The target is the uncharacterized protein pXO2-82/BXB0112/GBAA_pXO2_0112 of Bacillus anthracis.

Target sequence: MSQNNFYMVEHVDQVKNEVHLSKYLFNKQVIVKVSEKEAAAYAEFMNGAVEHDSIPFVKYDEERGLICE

Starting antibody Fv, with its heavy (HC) and light (LC) chains each numbered sequentially: VH: QVQLQQSGPRLVRPSQTLSLTCAISGDSVSNEDIVWSWIRQSPSRGLEWLGRTLFEDEPYNDYAVSVKSRITVNPDTSRNQFTLQLNSVTPEDTALYYCARSEVDFDRPTLHGVDYWGQGTLVTVSS VL: QSALTQPASVSGSPGQSITISCTGTSSDVSRLLGVNWYQQHPDKAPKVLLYEAFKRASGVSSRFSGSKSGNTASLTISGLQAEDQADYHCSSLLRNFLWVFGGGTKLTVL

A model of the two together, with the target as the first chain:
Amino acid sequence: MSQNNFYMVEHVDQVKNEVHLSKYLFNKQVIVKVSEKEAAAYAEFMNGAVEHDSIPFVKYDEERGLICE
Amino acid sequence: QVQLQQSGPRLVRPSQTLSLTCAISGDSVSNEDIVWSWIRQSPSRGLEWLGRTLFEDEPYNDYAVSVKSRITVNPDTSRNQFTLQLNSVTPEDTALYYCARSEVDFDRPTLHGVDYWGQGTLVTVSS
Amino acid sequence: QSALTQPASVSGSPGQSITISCTGTSSDVSRLLGVNWYQQHPDKAPKVLLYEAFKRASGVSSRFSGSKSGNTASLTISGLQAEDQADYHCSSLLRNFLWVFGGGTKLTVL
């Protein structure tokens, strides 16, 4: 069984409060509903990763459908 | 010891489908810790990764943008092999084709380099 | 046309150190993830030297070392030997986890 819980943040939709994730090395995408505060935080996280030339990885709990860091 | 044995035609006509097979010994095509890839090499483009197959309960495939509309990589667990099909070939697809094995580390997201290569198949696309 | 740029050739004398660079060529490839380096002698398949920019593959001499800064990774070969004459390739993952290779560097040992 794979234990891959790492997802890359692809896009944050601050109008819908959605975080769009892509599973590392798999062709699998998920969309996670978050609070307005969380959406803003993830947008800043993404911007920081781009600014610092890093990959915005998060851990995602597939059973609960939640980002768990 | 892992060994990758390639087979397939060496001459393909333009517009036809290039098909190659990579038979695996010493490992399983369904090994969930391994990515199986096709890579080609030509004087004009150097090394070029074409696509891969990776298992997590079922195969997941990804392809290079340059060939995505024409390529299929298929694992075959019953024969312990994986195949490349590249449709609508042109002379620009003339290259030395390799199958390749790479380890995946899911504890720290990384994909290791290719540790085993097939022997290579030089495919010429010509009239 | 490659997303990763390498010098076409480099040369050195036995005993010297040389460095080969691998640079992302656009803002879309500004992040080098999972950088690998390969050595390829004529008529042979490439052989992995380094992975994750710094880590030597099993059996690879400590004369081979790697570094990464920003969108540039480097392979350094110290104590250059005649058998190091070969082609050297870098690879990286794109942000969508697709692999790309550099154009390759021909090393000549004079």
């Amino acid at each position: 069984m794979s234990q891959n819980n790492f997802y890359m943040v692809e896009h944050v939709d601050q109008v819908k409060n959605e975080v769009h994730l892509s599973k590392y090395l798999f062709n699998k995408q998920v969309i996670v509903k978050v609070s307005e505060k969380e959406a803003a935080a993830y947008a800043e996280f993404m911007n920081g990763a781009v600014e610092h030339d890093s990959i915005p990885f998060v851990k995602y709990d597939e059973e609960r459908g939640l980002i768990c860091e | 010891q892992v060994q990758l044995q390639q087979s397939g035609p060496r001459l393909v006509r333009p517009s036809q489908t290039l098909s190659l097979t990579c038979a695996i010994s010493g490992d399983s095509v369904s090994n969930e810790d391994i990515v199986w890839s096709w890579i080609r090499q030509s004087p004009s483009r150097g090394l070029e990764w074409l696509g891969r197959t990776l298992f997590e309960d079922e195969p997941y495939n990804d392809y290079a943008v340059s060939v995505k509309s024409r390529i299929t990589v298929n694992p075959d667990t019953s024969r312990n092999q994986f195949t490349l099909q590249l449709n609508s070939v042109t002379p620009e697809d003339t290259a030395l084709y390799y199958c390749a094995r790479s380890e995946v580390d899911f504890d720290r997201p990384t994909l290791h380099g290719v540790d085993y290569w097939g022997q290579g198949t030089l495919v010429t696309v010509s009239s | 046309q490659s997303a990763l740029t390498q010098p076409a050739s480099v040369s050195g004398s036995p005993g010297q150190s040389i460095t080969i660079s691998c640079t992302g060529t656009s803002s879309d490839v500004s992040r080098l993830l999972g950088v690998n380096w390969y050595q390829q002698h004529p008529d042979k398949a490439p052989k992995v030297l380094l992975y994750e920019a710094f880590k030597r593959a099993s059996g690879v001499s400590s004369r081979f070392s790697g570094s990464k800064s920003g969108n540039t990774a480097s392979l350094t070969i110290s104590g250059l030997q005649a058998e190091d004459q070969a082609d050297y390739h870098c690879s990286s993952l794109l942000r969508n986890f697709l692999w790309v290779f550099g154009g390759g560097t021909k090393l000549t040992v004079l």

Every structure and outcome described here is a computed prediction, and none is a laboratory measurement.

## Variant 1: HC Leu111Ile

The change HC Leu111Ile, in CDR-H3, moves the branch of an aliphatic side chain one carbon closer to the backbone. The starting design, which serves as the first parent, has no reliable placement on the target, so the leucine has no assignable contacts.

The change is predicted to be harmful and is dropped. The variant cannot be placed reliably either, which leaves no structural basis for an explanation.

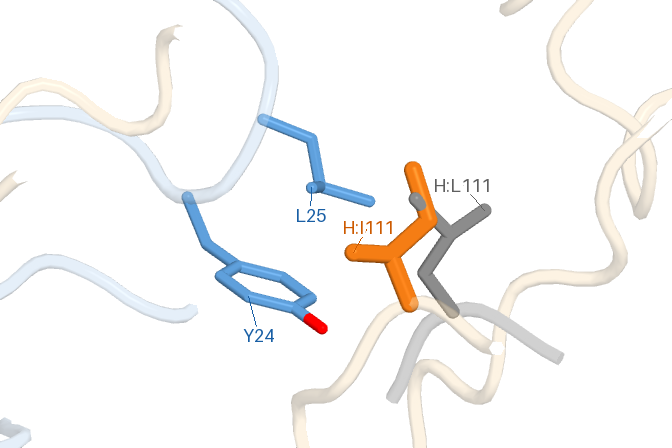
HC Leu111Ile is shown with the old side chain in gray, the new one in orange, and target Tyr24 and Leu25 in blue. The close-ups each come from a single predicted structure, whose polar contacts are dashed; a bond that most other predictions lack is treated as absent in the text.

## Variant 2: LC Arg95Leu

In CDR-L3, LC Arg95Leu replaces a long, positively charged side chain with a compact hydrophobic one. The arginine's partners are unknown because the parent's position is uncertain.

The calculation favors this variant, and it becomes the parent. The Fv now adopts a defined position, with LC Leu95 against Met8 on a target strand. Methionine offers a nonpolar surface, which probably suits leucine better than a charged group that is costly to remove from water.

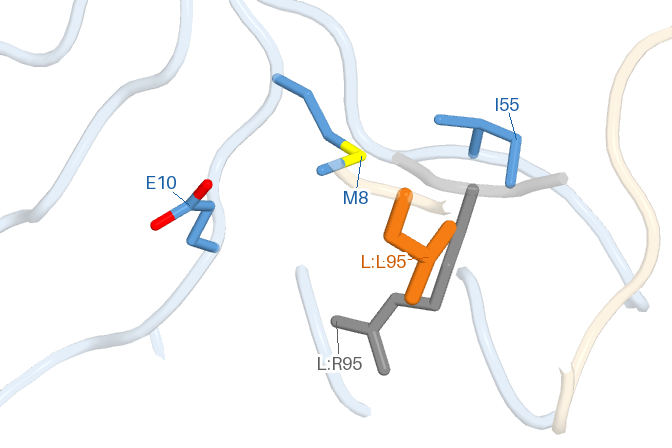
LC Arg95Leu is shown with target Met8, Glu10 and Ile55.

## Variant 3: HC Glu56Asp

HC Glu56Asp shortens an acidic side chain in CDR-H2 by one methylene group. In the parent, the glutamate forms a salt bridge with target Lys23 and rests against target Phe26.

The change is predicted to be harmless, but it brings no gain and is not kept. Aspartate preserves both interactions and adds contact with target Ser2, although it lies near the like charge of target Glu62. Elsewhere, LC Leu95 parts from target Met8, and HC Glu32 meets the target's N-terminus. The gains and losses may roughly cancel.

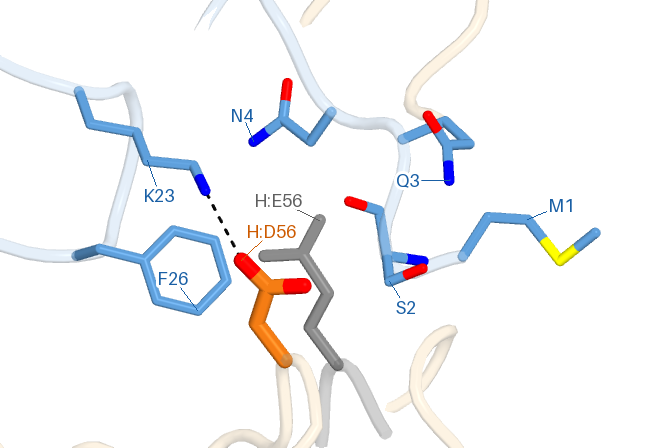
HC Glu56Asp appears beside target Lys23, Phe26 and the segment from Met1 to Asn4.

## Variant 4: HC Glu32Thr

HC Glu32Thr puts a small, neutral, polar residue into CDR-H1. The original glutamate has no consistent partner on the target.

The calculation is indifferent to the change, and the parent stands. Threonine only grazes target Ser2, and the loss of a few contacts elsewhere carries no evident cost. This position appears to lie at the rim of the interface, where its charge matters little.

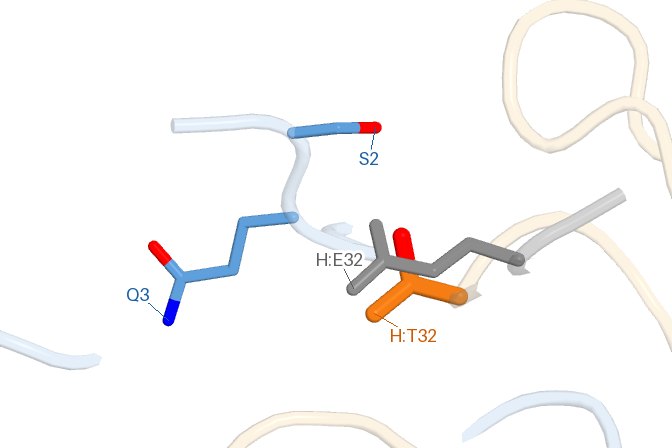
HC Glu32Thr is drawn with target Ser2 and Gln3.

## Variant 5: HC Glu32Asn + LC Leu95Trp

This variant combines an amide in CDR-H1 with a large aromatic ring in CDR-L3. Of the residues replaced, HC Glu32 makes no lasting contact, whereas LC Leu95 lies against target Met8.

The pair is predicted to destabilize the complex and is discarded. The Fv no longer has a well-defined position. Tryptophan may be too bulky for the space beside target Met8, but its effect cannot be separated from that of the asparagine.

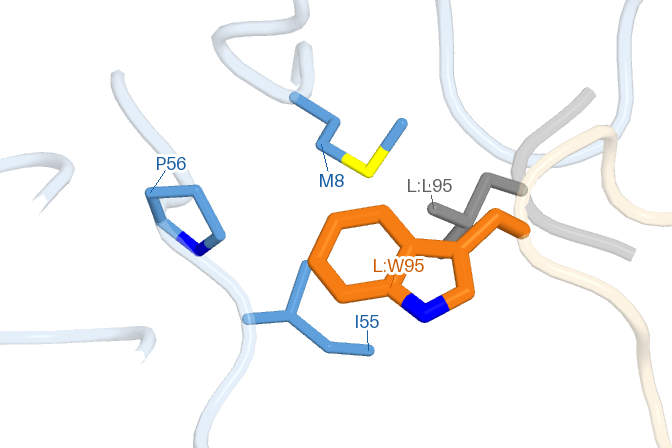
LC Leu95Trp is shown with target Met8, Ile55 and Pro56.

## Variant 6: HC Tyr60Trp + HC Val104Trp

Two tryptophans are introduced beside the same target loop. In the parent, HC Tyr60 of CDR-H2 touches target Phe26, and HC Val104 of CDR-H3 touches target Leu25.

The combination is predicted to be harmful, though with some doubt, and the parent is retained. HC Trp60 contacts target Phe26 and Lys28, while HC Trp104 spreads across target Asn4, Tyr24, Leu25 and Phe26. However, HC Phe106 loses target Tyr24 and Phe26, and HC Thr110 loses its backbone hydrogen bond to target Tyr24. The added bulk seems to win its contacts by displacing neighbors that already fit.

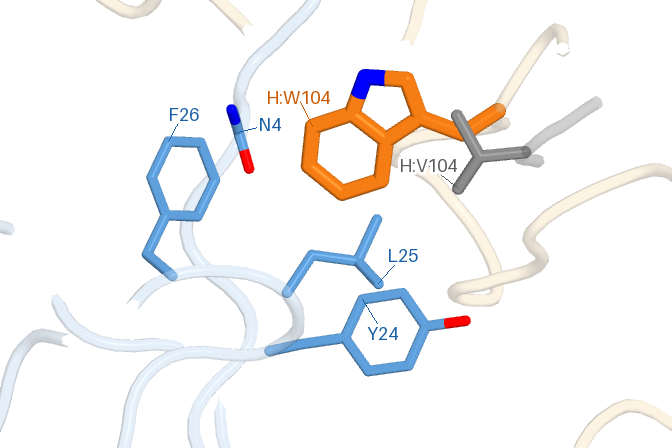
HC Val104Trp appears with target Asn4, Tyr24, Leu25 and Phe26.

## Variant 7: HC Pro109Tyr

HC Pro109Tyr exchanges a small, rigid ring in CDR-H3 for a much longer aromatic side chain. The proline nestles against target Phe6, Tyr24 and Phe57.

The calculation strongly disfavors the change, which is rejected. No reliable arrangement of the complex remains. Proline both restricts the backbone and sits well against aromatic faces, so tyrosine probably alters the shape of the loop, overfills the site, or does both.

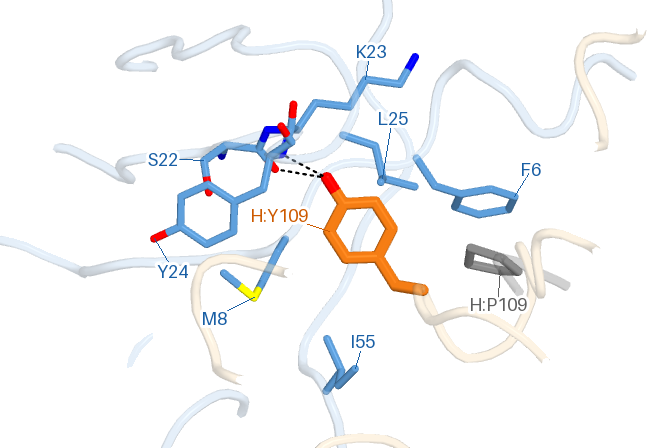
HC Pro109Tyr is shown among target residues including Phe6, Met8, Tyr24 and Ile55.

## Variant 8: HC Glu56Tyr

HC Glu56Tyr replaces the CDR-H2 acid with an uncharged aromatic residue. The parent's glutamate pairs with target Lys23 and contacts target Phe26.

This change is predicted to destabilize the complex and is not carried forward. Tyrosine touches target Asn4 and Phe26 and hydrogen bonds to the backbone of target Ser2, but it cannot form the salt bridge. Among other losses, HC Arg52 gives up its hydrogen bond to the backbone of target Leu25. Since aspartate is tolerated here, the larger ring may be disturbing the fit of CDR-H2, and the missing charge may contribute.

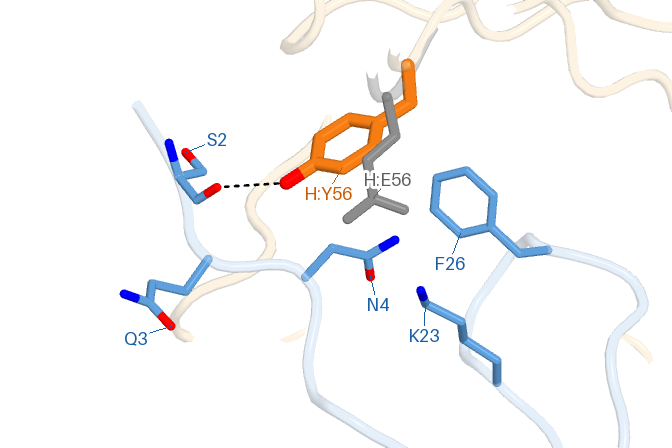
HC Glu56Tyr is drawn with target Ser2, Gln3, Asn4, Lys23 and Phe26.

## Variant 9: HC Thr110Val + LC Leu93Trp

Here a hydroxyl in CDR-H3 becomes a methyl group, and a leucine in CDR-L3 becomes tryptophan. HC Thr110 makes a backbone hydrogen bond to target Tyr24, and LC Leu93 lies against target Tyr24 and Leu25.

Together the changes are predicted to be helpful, and both enter the parent. HC Val110 keeps the hydrogen bond, while LC Trp93 touches only target Leu25. CDR-H3 adjusts: HC Asp105 gains a backbone hydrogen bond to target Tyr24, and HC Leu111 trades its own for packing against target Tyr24 and Ile55. The salt bridge from HC Glu56 to target Lys23 disappears. Better nonpolar packing could explain the gain, but this comparison alone cannot assign it to either change.

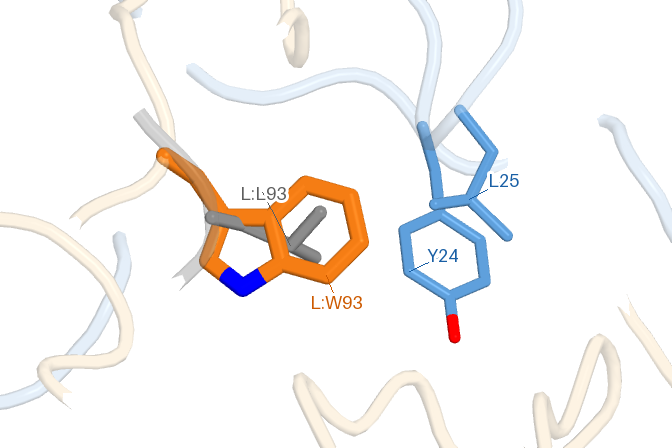
LC Leu93Trp is shown beside target Tyr24 and Leu25.

## Variant 10: HC Glu56Asp + LC Trp93Leu

This pair shortens the CDR-H2 acid and restores the CDR-L3 leucine, leaving HC Val110 in place. In the parent, HC Glu56 touches target Asn4 and Phe26, and LC Trp93 touches target Leu25.

The changes are predicted to stabilize the complex, and the variant becomes the parent. HC Asp56 contacts target Phe26, and LC Leu93 again reaches both target Tyr24 and Leu25. HC Leu54 gains contact with target Leu25. The backbone hydrogen bond to target Tyr24 returns to HC Leu111, while those from HC Asp105 and HC Val110 are lost. Because aspartate makes little difference in variant 3, the restored leucine is the likelier source of the benefit.

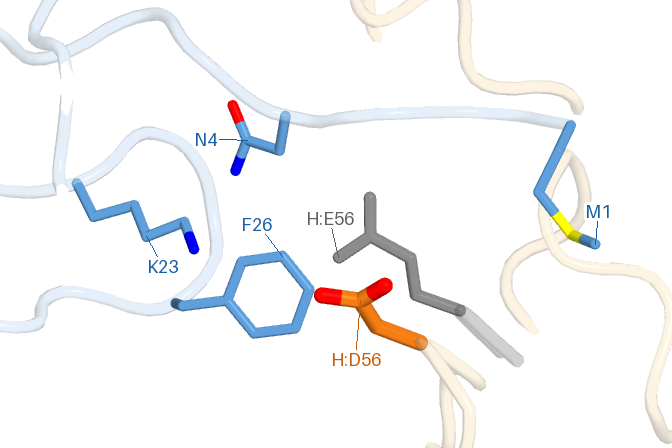
HC Glu56Asp appears with target Met1, Asn4, Lys23 and Phe26.

## Variant 11: HC Asp56Glu

HC Asp56Glu lengthens the CDR-H2 acid again. The parent's aspartate touches only target Phe26.

The change is predicted to be neutral, so aspartate stays. Glutamate keeps that contact, hydrogen bonds to target Ser2 and forms the salt bridge with target Lys23, but it also approaches target Glu62. Repulsion there may offset the attraction.

This variant also helps to separate the earlier pairs. It differs from variant 9 only by LC Trp93Leu and from variant 2 only by HC Thr110Val, yet it matches a parent that is favored over both. Each of those changes therefore appears helpful, although the valine has no side-chain contact that explains why.

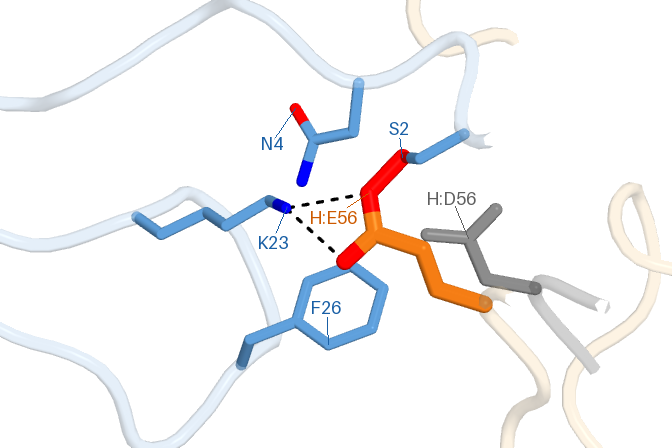
HC Asp56Glu is shown with target Ser2, Asn4, Lys23 and Phe26.

## Variant 12: HC Glu32Phe + LC Leu95Ser

An aromatic ring enters CDR-H1 while a small polar residue enters CDR-L3. HC Glu32 has no regular target partner, and LC Leu95 rests on target Met8.

The calculation disfavors the pair, and neither change is kept. HC Phe32 contacts target Met1 and Gln3, but LC Ser95 only brushes target Met8 and Glu10, and LC Phe97 loses target Asn27. A plausible reading is that contacts at the target's N-terminus cannot replace the nonpolar fit of CDR-L3, though either change could be responsible.

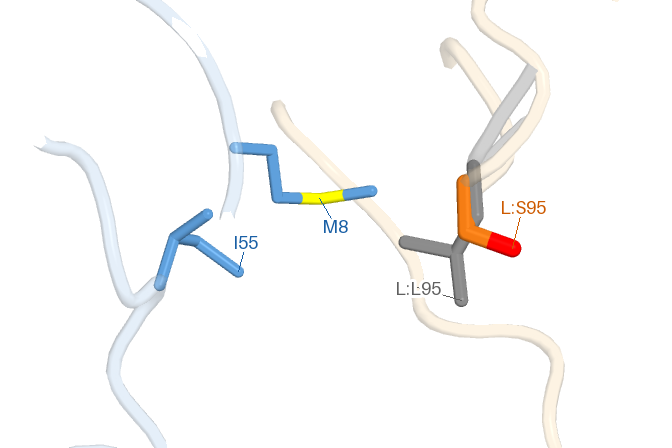
LC Leu95Ser is drawn with target Met8 and Ile55.

## Variant 13: LC Arg31Gly

LC Arg31Gly removes a side chain from CDR-L1. The arginine hydrogen bonds to the backbone of target Ala49 and Ser54, forms a salt bridge with target Asp53 and lies against target Ile55.

The change is predicted to be harmless, and with no advantage it is not adopted. Glycine makes no persistent contact, and the salt bridge from framework residue LC Lys68 to target Asp53 also disappears. These polar interactions may yield little net energy because water competes for the same groups. New HC contacts with target Met1 and Ser2 may also compensate.

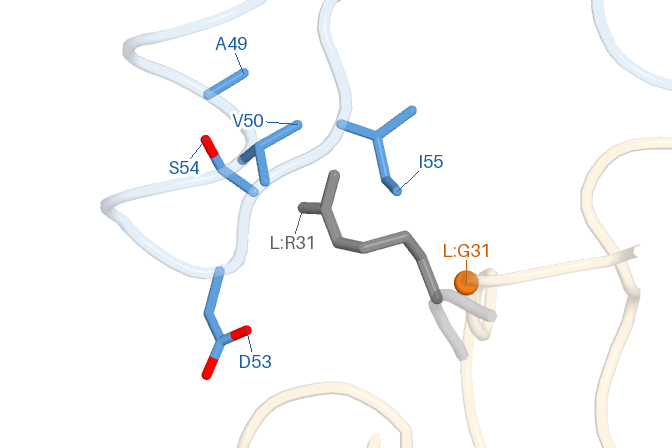
LC Arg31Gly is shown with target Ala49, Val50, Asp53, Ser54 and Ile55.

## Variant 14: HC Val104Met + HC Phe106Leu

Both changes lie in CDR-H3 and preserve hydrophobic character. In this parent, HC Val104 only skims target Tyr24 and Leu25, whereas HC Phe106 contacts target Gln3, Asn4, Tyr24, Leu25 and Phe26.

The pair is predicted to destabilize the complex severely and is rejected. HC Met104 settles against target Tyr24 and Leu25, but HC Leu106 makes only glancing contact with target Gln3 and Phe6. Loss of the broad phenyl ring is the likeliest cause. Methionine may share the blame, since a larger residue at HC position 104 also accompanies lost HC Phe106 contacts in variant 6.

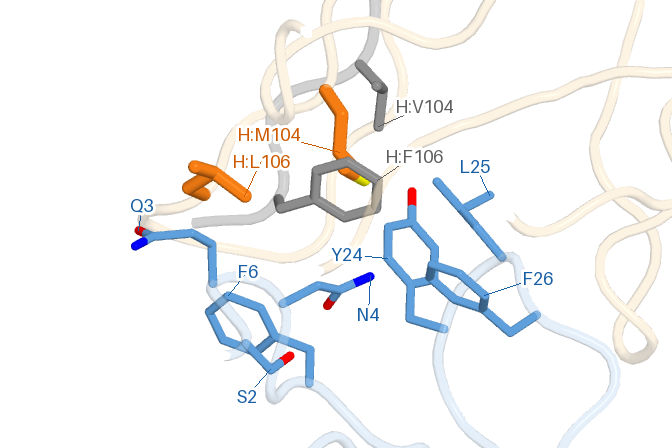
HC Val104Met + HC Phe106Leu is shown with target residues including Gln3, Phe6, Tyr24, Leu25 and Phe26.

## Variant 15: LC Ser30Gly

LC Ser30Gly removes a small polar side chain from CDR-L1. The serine has no sustained contact with the target.

The calculation finds no appreciable difference, and the parent is kept. Glycine also stays clear of the target, although neighboring LC Arg31 gains contact with target Val50. The position probably lies too far out to matter much.

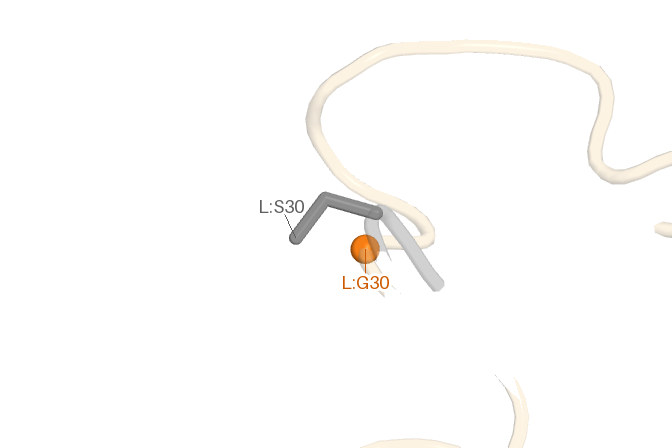
LC Ser30Gly is shown with no target residue near enough to be drawn.

## The resulting design

Variant 10 is the best design overall, carrying HC Glu56Asp + HC Thr110Val + LC Arg95Leu. The calculation favors it by a wide margin over the starting design, and its interface is predicted with moderate confidence.

Final sequence: VH: QVQLQQSGPRLVRPSQTLSLTCAISGDSVSNEDIVWSWIRQSPSRGLEWLGRTLFDDEPYNDYAVSVKSRITVNPDTSRNQFTLQLNSVTPEDTALYYCARSEVDFDRPVLHGVDYWGQGTLVTVSS VL: QSALTQPASVSGSPGQSITISCTGTSSDVSRLLGVNWYQQHPDKAPKVLLYEAFKRASGVSSRFSGSKSGNTASLTISGLQAEDQADYHCSSLLLNFLWVFGGGTKLTVL

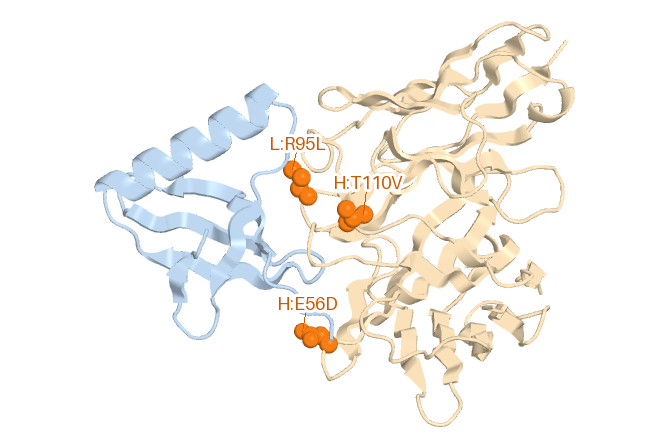
The whole final complex is shown with the target in pale blue, the binder in pale orange and the side chains that differ from the start as orange spheres.

## What the target asks of a binder

The predictions favor a close, largely nonpolar fit around the target loop of Tyr24, Leu25 and Phe26. CDR-H3 supplies its core, with an aromatic ring at HC 106, a proline at HC 109 against target Phe6, Tyr24 and Phe57, and a backbone hydrogen bond from HC Leu111. Valine appears preferable to threonine at HC 110.

In CDR-L3, medium-sized hydrophobic residues are favored: leucine at LC 93 beside the same loop, and leucine at LC 95 beside target Met8. LC Phe97 spans the loop and the adjoining strands, and HC Arg52 and HC Leu54 hold target Leu25, although none of these three is tested by substitution. Beside target Phe26, HC Tyr60 is retained and HC 56 accepts either acid.

The calculations argue against tyrosine at HC 109 or HC 56, tryptophan at LC 93, arginine at LC 95 and, in the starting design, isoleucine at HC 111. Paired changes also caution against enlarging HC 60 or HC 104, removing the ring at HC 106, and placing tryptophan or serine at LC 95. The polar contacts around target Asp53 and Lys23 appear dispensable, and reaching for the target's N-terminus brings no predicted gain.